Design review: a minibinder for a Big-1 domain-containing protein

The starting design was a helical minibinder of 67 residues, modelled with its first and third helices against a largely nonpolar face of a Big-1 domain-containing protein from Streptomycetaceae. All structures and outcomes here were computed, so every change in binding is a prediction rather than a measurement.

Target sequence, possibly one domain of the protein: MTSDKKPVQLTARTVSGHVVANAPISGDFEATLTDTDGKPIVGRQITFYSTASGQRVGSATTDQSGIAKLNSGSKILDPVIVASTLTTGCEARFEGDDEYQAASAHAGTAVGV

Starting binder sequence: SRRRDMRLYYSYFRSGNYRMAALYARRILARAGEGDSEEERKELRKIRDGLRAAEKLQRKIDAIEAQ

Structure prediction before any mutation:
């Protein structure tokens, strides 16, 4: 079955907070969704998964800049999944809709050592 | 017991005590057996992933504190 849907560009990145003893690590999971001309695609849900385990971390909706941002401190997220994802990597997924094709993107570790 | 070790693992992890979280993760993994159910094996894989994260975070903390 041929797709009539438009292709998209999806990128992902992670940003960790400070790594200190006796404080849970926090961070942001971000994805940018654009059309092939680089124009933002607004109002679309992006879901983030841990690369290591495949577990769902959470989702966010793209804003006027096409950015979906999931902040670990502003939602009730499993701190183990957050830490595992920030240290091992995440996959952002856009499931597509009536207009746009699905896409996925990977971001590597936000914590170097 | 395994149930107590699991409780301590999550408690230490949530508080950011990655050294102790890793210790209890290792205790849980050391007691894993061939007779574990598929659900238990899935949980142990999650514990193994969490152990790796805790170890990496603790190494980062140690490096920062050592200057």
């Amino acid at each position: 079955m041929t797709s009539d849907k438009k292709p998209v560009q999806l990128t992902a990145r992670t940003v960790s907070g400070h790594v200190v003893a006796n404080a849970p690590i926090s961070g942001d999971f971000e994805a940018t969704l654009t059309d092939t001309d680089g124009k933002p695609i607004v109002g679309r849900q992006i879901t983030f998964y841990s690369t290591a385990s495949g577990q769902r971390v959470g989702s966010a909706t793209t804003d006027q800049s096409g950015i979906a941002k999931l902040n670990s401190g502003s939602k009730i997220l499993d701190p183990v999944i957050v830490a595992s994802t920030l240290t091992t990597g995440c996959e952002a997924r856009f499931e597509g809709d009536d207009e746009y094709q699905a896409a996925s993107a990977h971001a590597g570790t936000a914590v170097g050592v | 017991s395994r149930r107590r070790d699991m409780r301590l693992y999550y408690s230490y992890f949530r508080s950011g005590n990655y050294r102790m979280a890793a210790l209890y993760a290792r205790r849980i993994l050391a007691r894993a057996g061939e007779g574990d159910s598929e659900e238990e094996r899935k949980e142990l894989r999650k514990i193994r992933d969490g152990l790796r994260a805790a170890e990496k975070l603790q190494r980062k903390i140690d490096a920062i504190e050592a200057q």

The binder's first helix placed Tyr10, Phe13 and Arg14 against a short target helix, around Pro79, Val80 and Ala83. Binder Gly16, in the following loop, and Tyr18, on the second helix, hydrogen bonded to the target backbone at Asn22 and Ile25. The third helix ran from target Gln55, past Ser84 and Thr87, to loops bearing Val19 and Val111, where binder Leu57, Lys60 and Ile61 lay. This design was the first baseline, the running best from which each candidate was made and against which it was judged.

Candidate 1. Two mutations were made in the first helix, phenylalanine 13 to leucine and arginine 14 to phenylalanine. Phe13 had rested on target Val80 and Ala83, and Arg14 on target Pro79. The result was a large predicted loss, and both were discarded. The binder could no longer be placed with confidence. Leucine may have covered the target helix less well than a flat ring, or a ring at 14 may have crowded it, but the two effects could not be separated.

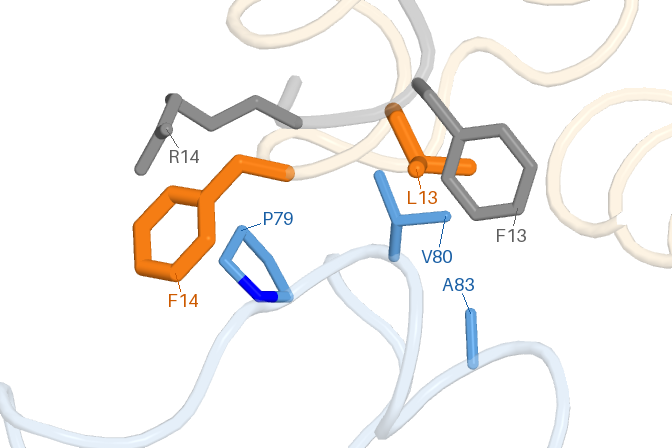
Phenylalanine 13 to leucine and arginine 14 to phenylalanine near target Pro79, Val80 and Ala83, with old side chains in gray, new ones in orange and target residues in blue. Here and below, any dashes link polar atoms that lie close in one sampled model; the text goes by what most predictions agree on, which may be fewer bonds.

Candidate 2. The mutation was tyrosine 9 to phenylalanine, in the first helix, where the tyrosine had only grazed target Val80. This candidate outperformed the baseline in silico and replaced it. Phe9 packed against Val80, while binder Phe13 reached target Pro79 and binder Lys46 formed a salt bridge with target Asp78. A hydrogen bond from binder Lys56 to target Thr109 was lost. Removing the hydroxyl probably let the ring settle against the valine without burying a polar group.

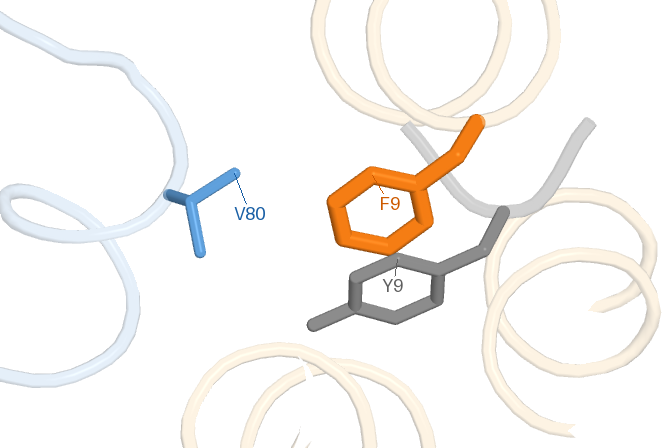
Tyrosine 9 to phenylalanine beside target Val80.

Candidate 3. Late in the third helix, lysine 60 to arginine altered a side chain that lay across target Val19 and Val111. Predicted binding was essentially unchanged, and the baseline stood. Arginine lay across the same valines. Both residues have a long hydrocarbon stem, which likely supplied the contact regardless of the charged tip.

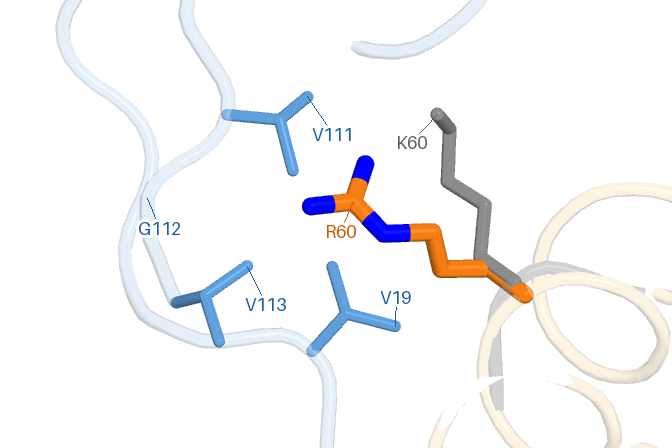
Lysine 60 to arginine near target Val19, Val111, Gly112 and Val113.

Candidate 4. The mutation arginine 14 to glutamine removed a positive charge from a first-helix residue that leaned on target Pro79. The candidate was level with the baseline in silico and was not kept. Glutamine still touched the proline, although a backbone hydrogen bond between binder Ser15 and target Ala23 disappeared. The charge at 14 therefore seemed dispensable.

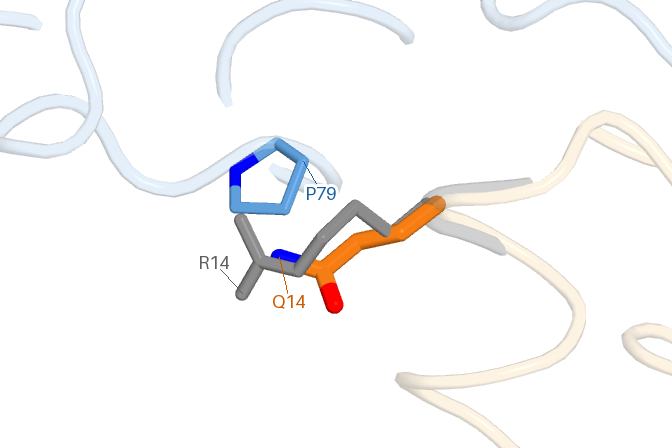
Arginine 14 to glutamine beside target Pro79.

Candidate 5. This paired phenylalanine 9 to valine with glycine 50 to lysine. Phe9 had packed on target Val80, and Gly50, in the third helix, had just brushed the same residue. The candidate was expected to be a much weaker binder and was dropped. No reliable bound arrangement emerged. Valine would have less reach than the ring, and lysine would add bulk and charge where there had been no side chain, so either could have disturbed the fit around Val80.

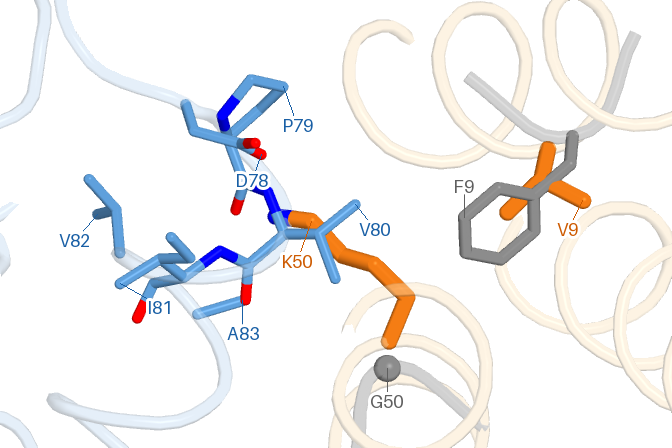
Phenylalanine 9 to valine and glycine 50 to lysine, laid onto the earlier design's pose, with target Asp78 through Ala83.

Candidate 6. In the second helix, tyrosine 18 to glutamine replaced the residue that hydrogen bonded to the backbone of target Ile25. A predicted loss followed, and the tyrosine stayed. Gln18 made no lasting contact with the target. Glutamine can also donate a hydrogen bond, but it is shorter and more flexible, so the rigid ring was probably needed to deliver a donor to that backbone.

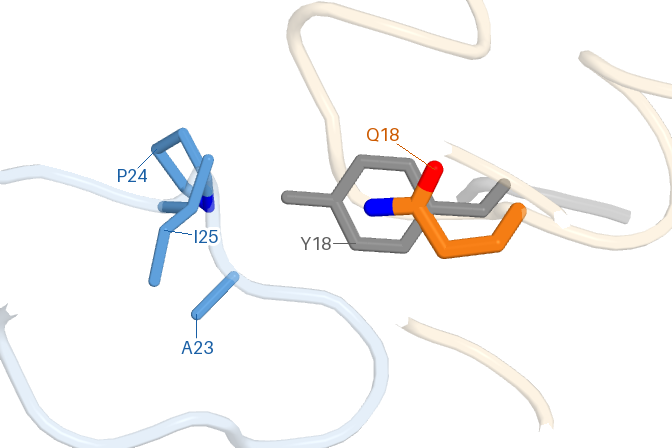
Tyrosine 18 to glutamine near target Ala23, Pro24 and Ile25.

Candidate 7. The only mutation was glycine 50 to asparagine, at the third-helix position that skimmed target Val80. It underperformed badly in silico and was set aside. The complex had no confident arrangement. Glycine is usually a poor helix former, but here its lack of a side chain may have let the binder approach closely without pressing a polar group against the valine.

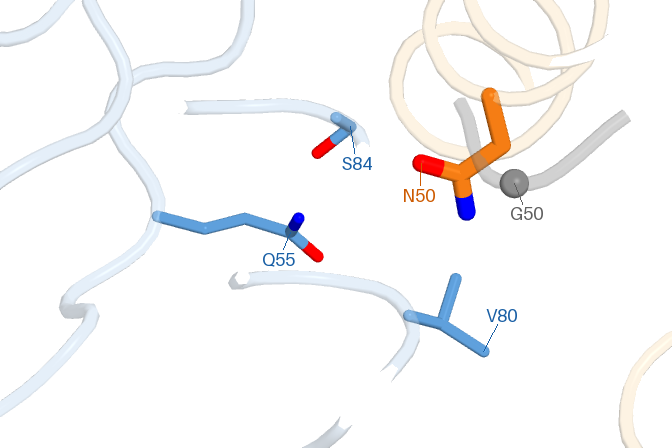
Glycine 50 to asparagine near target Gln55, Val80 and Ser84.

Candidate 8. The third helix received alanine 53 to lysine and glutamate 65 to arginine. Ala53 had sat against target Ala83 and Ser84, while Glu65 had scarcely reached target Ala21. The predicted loss was large, and neither mutation was retained. There was no trustworthy binding mode to inspect. A long, charged side chain in the alanine's close-packed site was the likelier cause, although the charge reversal at 65 was not tested separately.

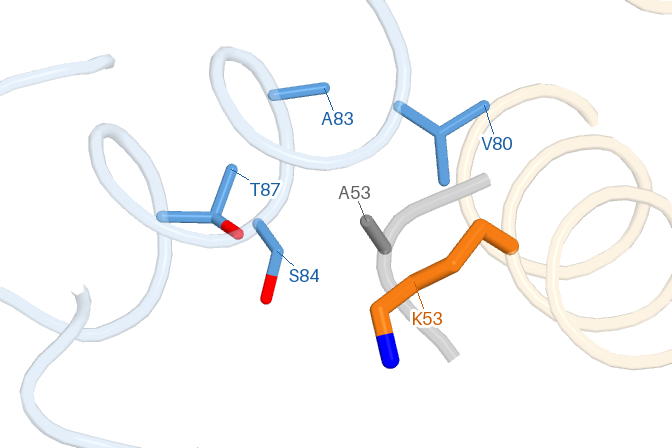
Alanine 53 to lysine near target Val80, Ala83, Ser84 and Thr87.

Candidate 9. Here glycine 50 to glutamine was combined with lysine 60 to arginine. The glycine had lightly touched target Val80, and the lysine had covered target Val19 and Val111. The pair was expected to give a weaker binder, so the baseline held. Arg60 kept the lysine's contacts and Gln50 packed on Val80, but binder Phe9 lost Val80, Phe13 lost target Pro79, and Tyr18 lost its bond to target Ile25. Since Arg60 alone had been neutral, the glutamine probably wedged the surfaces apart. The complex held together better than with the smaller asparagine, so size was not the whole explanation.

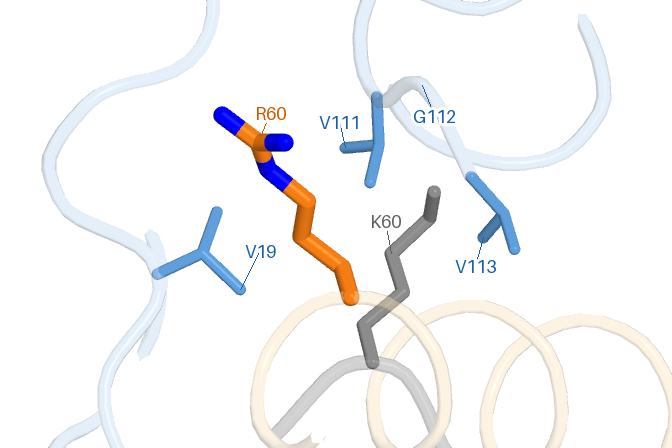
Lysine 60 to arginine alongside target Val19, Val111, Gly112 and Val113.

Candidate 10. The mutations were arginine 45 to threonine and aspartate 49 to threonine, one turn apart on the third helix. Arg45 had no consistent target contact, and Asp49 had grazed target Ser53, Gln55 and Ser84. They produced a predicted gain, and both entered the baseline. Thr49 packed on target Ala52 and Ser53, and Thr45 lightly touched Ser53. Binder Tyr10 gained a hydrogen bond to target Asp78, as did the backbone of binder Lys42 to target Gln55, while Phe13 and Lys46 lost packing on target Pro79 and Asp78, respectively. Compact, uncharged side chains may have fitted this small-residue loop better, though neither mutation could be credited alone.

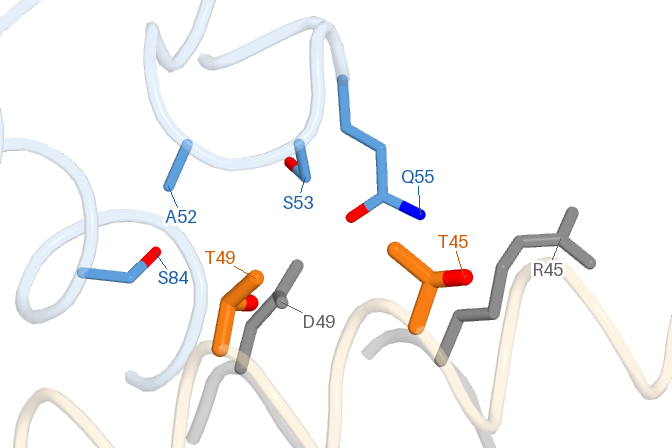
Aspartate 49 to threonine and arginine 45 to threonine near target Ala52, Ser53, Gln55 and Ser84.

Candidate 11. This combined tyrosine 18 to isoleucine with isoleucine 61 to alanine. Tyr18 had bonded to the backbone of target Ile25, and Ile61, on the third helix, had covered target Val19, Val20 and Ala21. The candidate fell far below the baseline in silico and was rejected. Neither new residue held a contact, and the backbone bonds from binder Ser15 to target Ala23 and binder Lys42 to target Gln55 also went. Isoleucine has no hydroxyl and alanine has little reach, so the binder probably lost its hold at both sites, in unknown proportions.

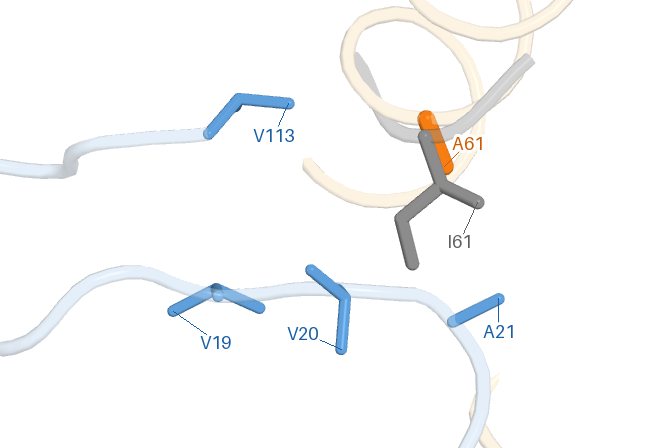
Isoleucine 61 to alanine near target Val19, Val20, Ala21 and Val113.

Candidate 12. The mutation leucine 57 to valine shortened a third-helix side chain seated among target Val19, Ile25 and Thr87. Neither a gain nor a loss was predicted, and leucine was retained. Val57 touched only Ile25, and binder Ser15 lost its backbone bond to target Ala23. However, binder Tyr18 now packed on target Pro24 and binder Lys46 on target Asp78. A small resettling may have compensated for the shorter side chain.

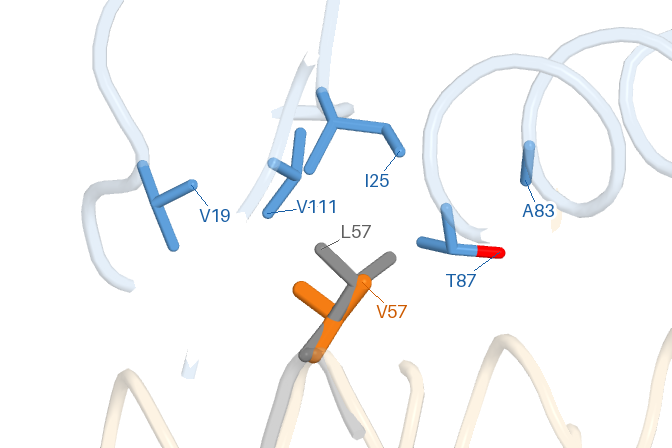
Leucine 57 to valine among target Val19, Ile25, Ala83, Thr87 and Val111.

Candidate 13. With lysine 60 to tyrosine, an aromatic ring replaced a side chain that, in this baseline, rested on target Val111. The candidate was expected to bind about as well as the baseline and was not adopted. Tyr60 spread over target Val19, Val111, Gly112 and Val113 and hydrogen bonded to the Val113 backbone. These added contacts did not explain the flat result, and they showed that touching more of the target need not improve a prediction.

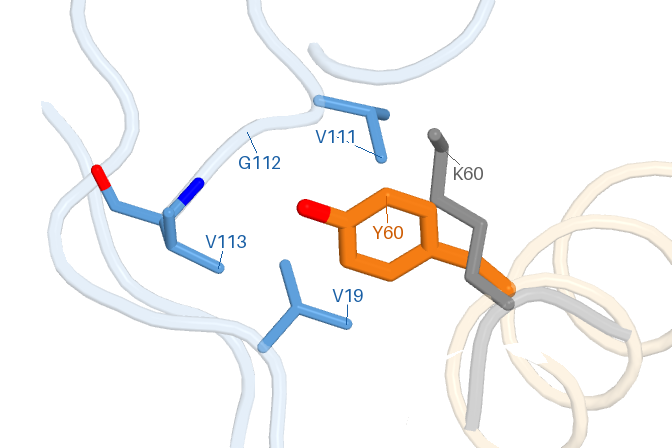
Lysine 60 to tyrosine against target Val19, Val111, Gly112 and Val113.

Candidate 14. Two positions returned to their starting residues through phenylalanine 9 to tyrosine and threonine 49 to aspartate. Phe9 had packed on target Val80, and Thr49 on target Ala52 and Ser53. A large predicted loss left the baseline in place. Tyr9 still met Val80, but Asp49 only brushed target Ala52, Ser53 and Ser84. The hydrogen bonds from binder Tyr10 to target Asp78 and binder Lys42 to target Gln55 were gone. Both mutations made close-packed sites more polar, and either could have been responsible.

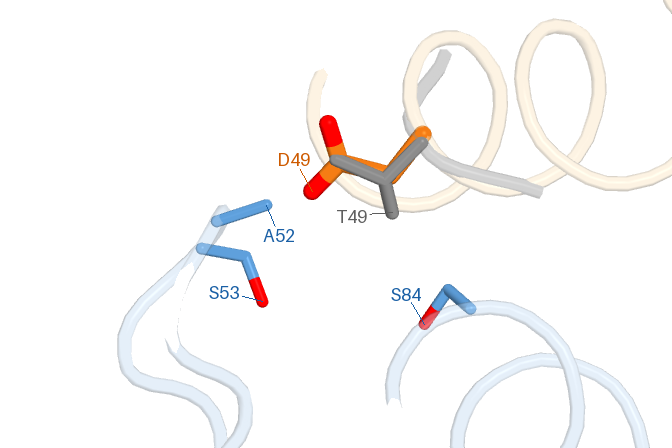
Threonine 49 to aspartate near target Ala52, Ser53 and Ser84.

Candidate 15. The mutations were phenylalanine 13 to methionine and lysine 60 to phenylalanine. Phe13 had covered target Val80 and Ala83, and Lys60 had lain on target Val111. The candidate underperformed in silico and went no further. Met13 kept only Val80, while Phe60 reached target Val19, Val111 and Gly112. Binder Arg14 gained a hydrogen bond to the backbone of target Leu77, but binder Tyr10, Tyr18 and Lys42 lost theirs to the target. Because position 60 had already tolerated a ring, removing the one at 13 was the more plausible cause, though this was not isolated.

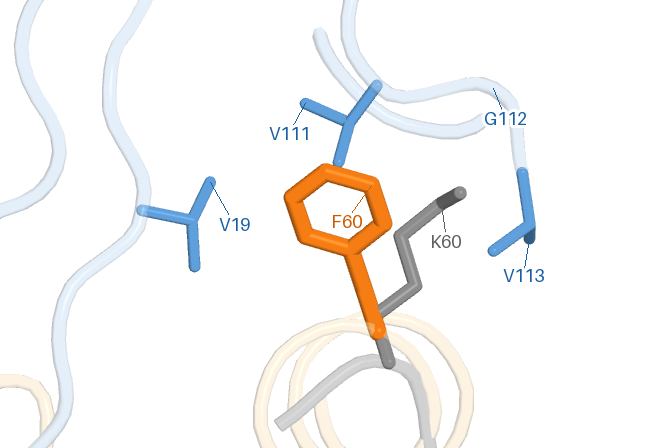
Lysine 60 to phenylalanine near target Val19, Val111, Gly112 and Val113.

Candidate 16. The single mutation phenylalanine 9 to tyrosine added a hydroxyl to the ring that packed on target Val80. This was expected to be a far weaker binder, and Phe9 was kept. Tyr9 hardly touched Val80, binder Lys46 lost its packing there, and the bonds from binder Tyr10 to target Asp78 and binder Lys42 to target Gln55 broke. The hydroxyl apparently unsettled the whole neighborhood, consistent with candidate 2. It could also have accounted for candidate 14, leaving the separate value of Thr49 uncertain.

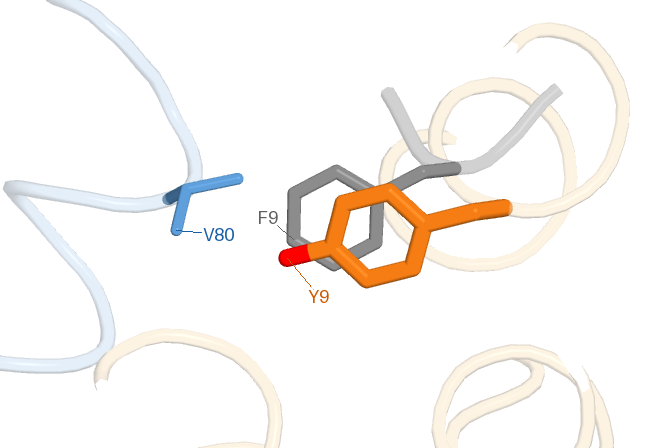
Phenylalanine 9 to tyrosine beside target Val80.

Candidate 17. The third helix received lysine 56 to alanine and isoleucine 64 to glutamine. Lys56 had packed on target Thr87 and hydrogen bonded to its backbone, while Ile64 had rested on target Val113. The outcome was a predicted gain, and both mutations were carried forward. Ala56 made no stable target contact, Gln64 hydrogen bonded to the backbone of target Val19, and binder Phe13 regained target Pro79. The amide may have secured the end of the helix, or alanine may have stabilized the helix and eased crowding, but their contributions were not separated.

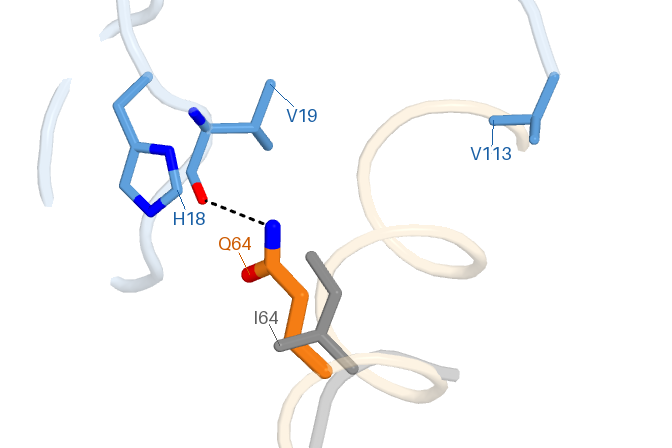
Isoleucine 64 to glutamine near target His18, Val19 and Val113.

Candidate 17 was the best design overall, with a confidently modelled interface and a large predicted gain over the start. It carried Phe9, Thr45, Thr49, Ala56 and Gln64.

Final binder sequence: SRRRDMRLFYSYFRSGNYRMAALYARRILARAGEGDSEEERKELTKIRTGLRAAEALQRKIDAQEAQ

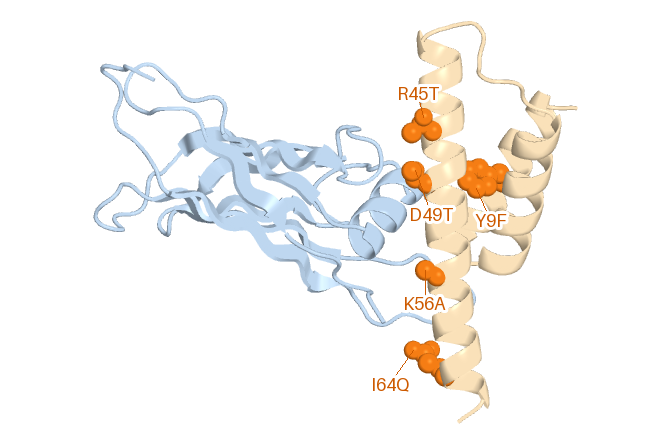
The final complex, with the target in pale blue, the binder in pale orange and the side chains that differ from the start as orange spheres.

The predictions favored a close, nonpolar fit around target Val80 and Ala83. The best-supported choice was phenylalanine at binder position 9, along with an aromatic ring at 13, glycine at 50 and, less certainly, alanine at 53. Binder Tyr10 and Lys46 bordered this patch, the lysine pairing with target Asp78, although neither was varied. Along the target's loops, the predictions favored tyrosine at 18 to reach the Ile25 backbone, and the best design kept a large aliphatic residue at 61 over Val19 to Ala21. Threonines at 45 and 49 beside target Ser53 were supported only as a pair, as were alanine at 56 and a backbone-bonding glutamine at 64.

There was latitude elsewhere on the binder, with glutamine tolerated at 14, valine at 57, and arginine or tyrosine at 60. The predictions argued most clearly against a hydroxyl on the ring at 9, an added polar side chain at 50 and loss of the tyrosine at 18. From paired mutations, they also cautioned against losing the ring at 13, placing a long, charged residue at 53 or shrinking the side chain at 61.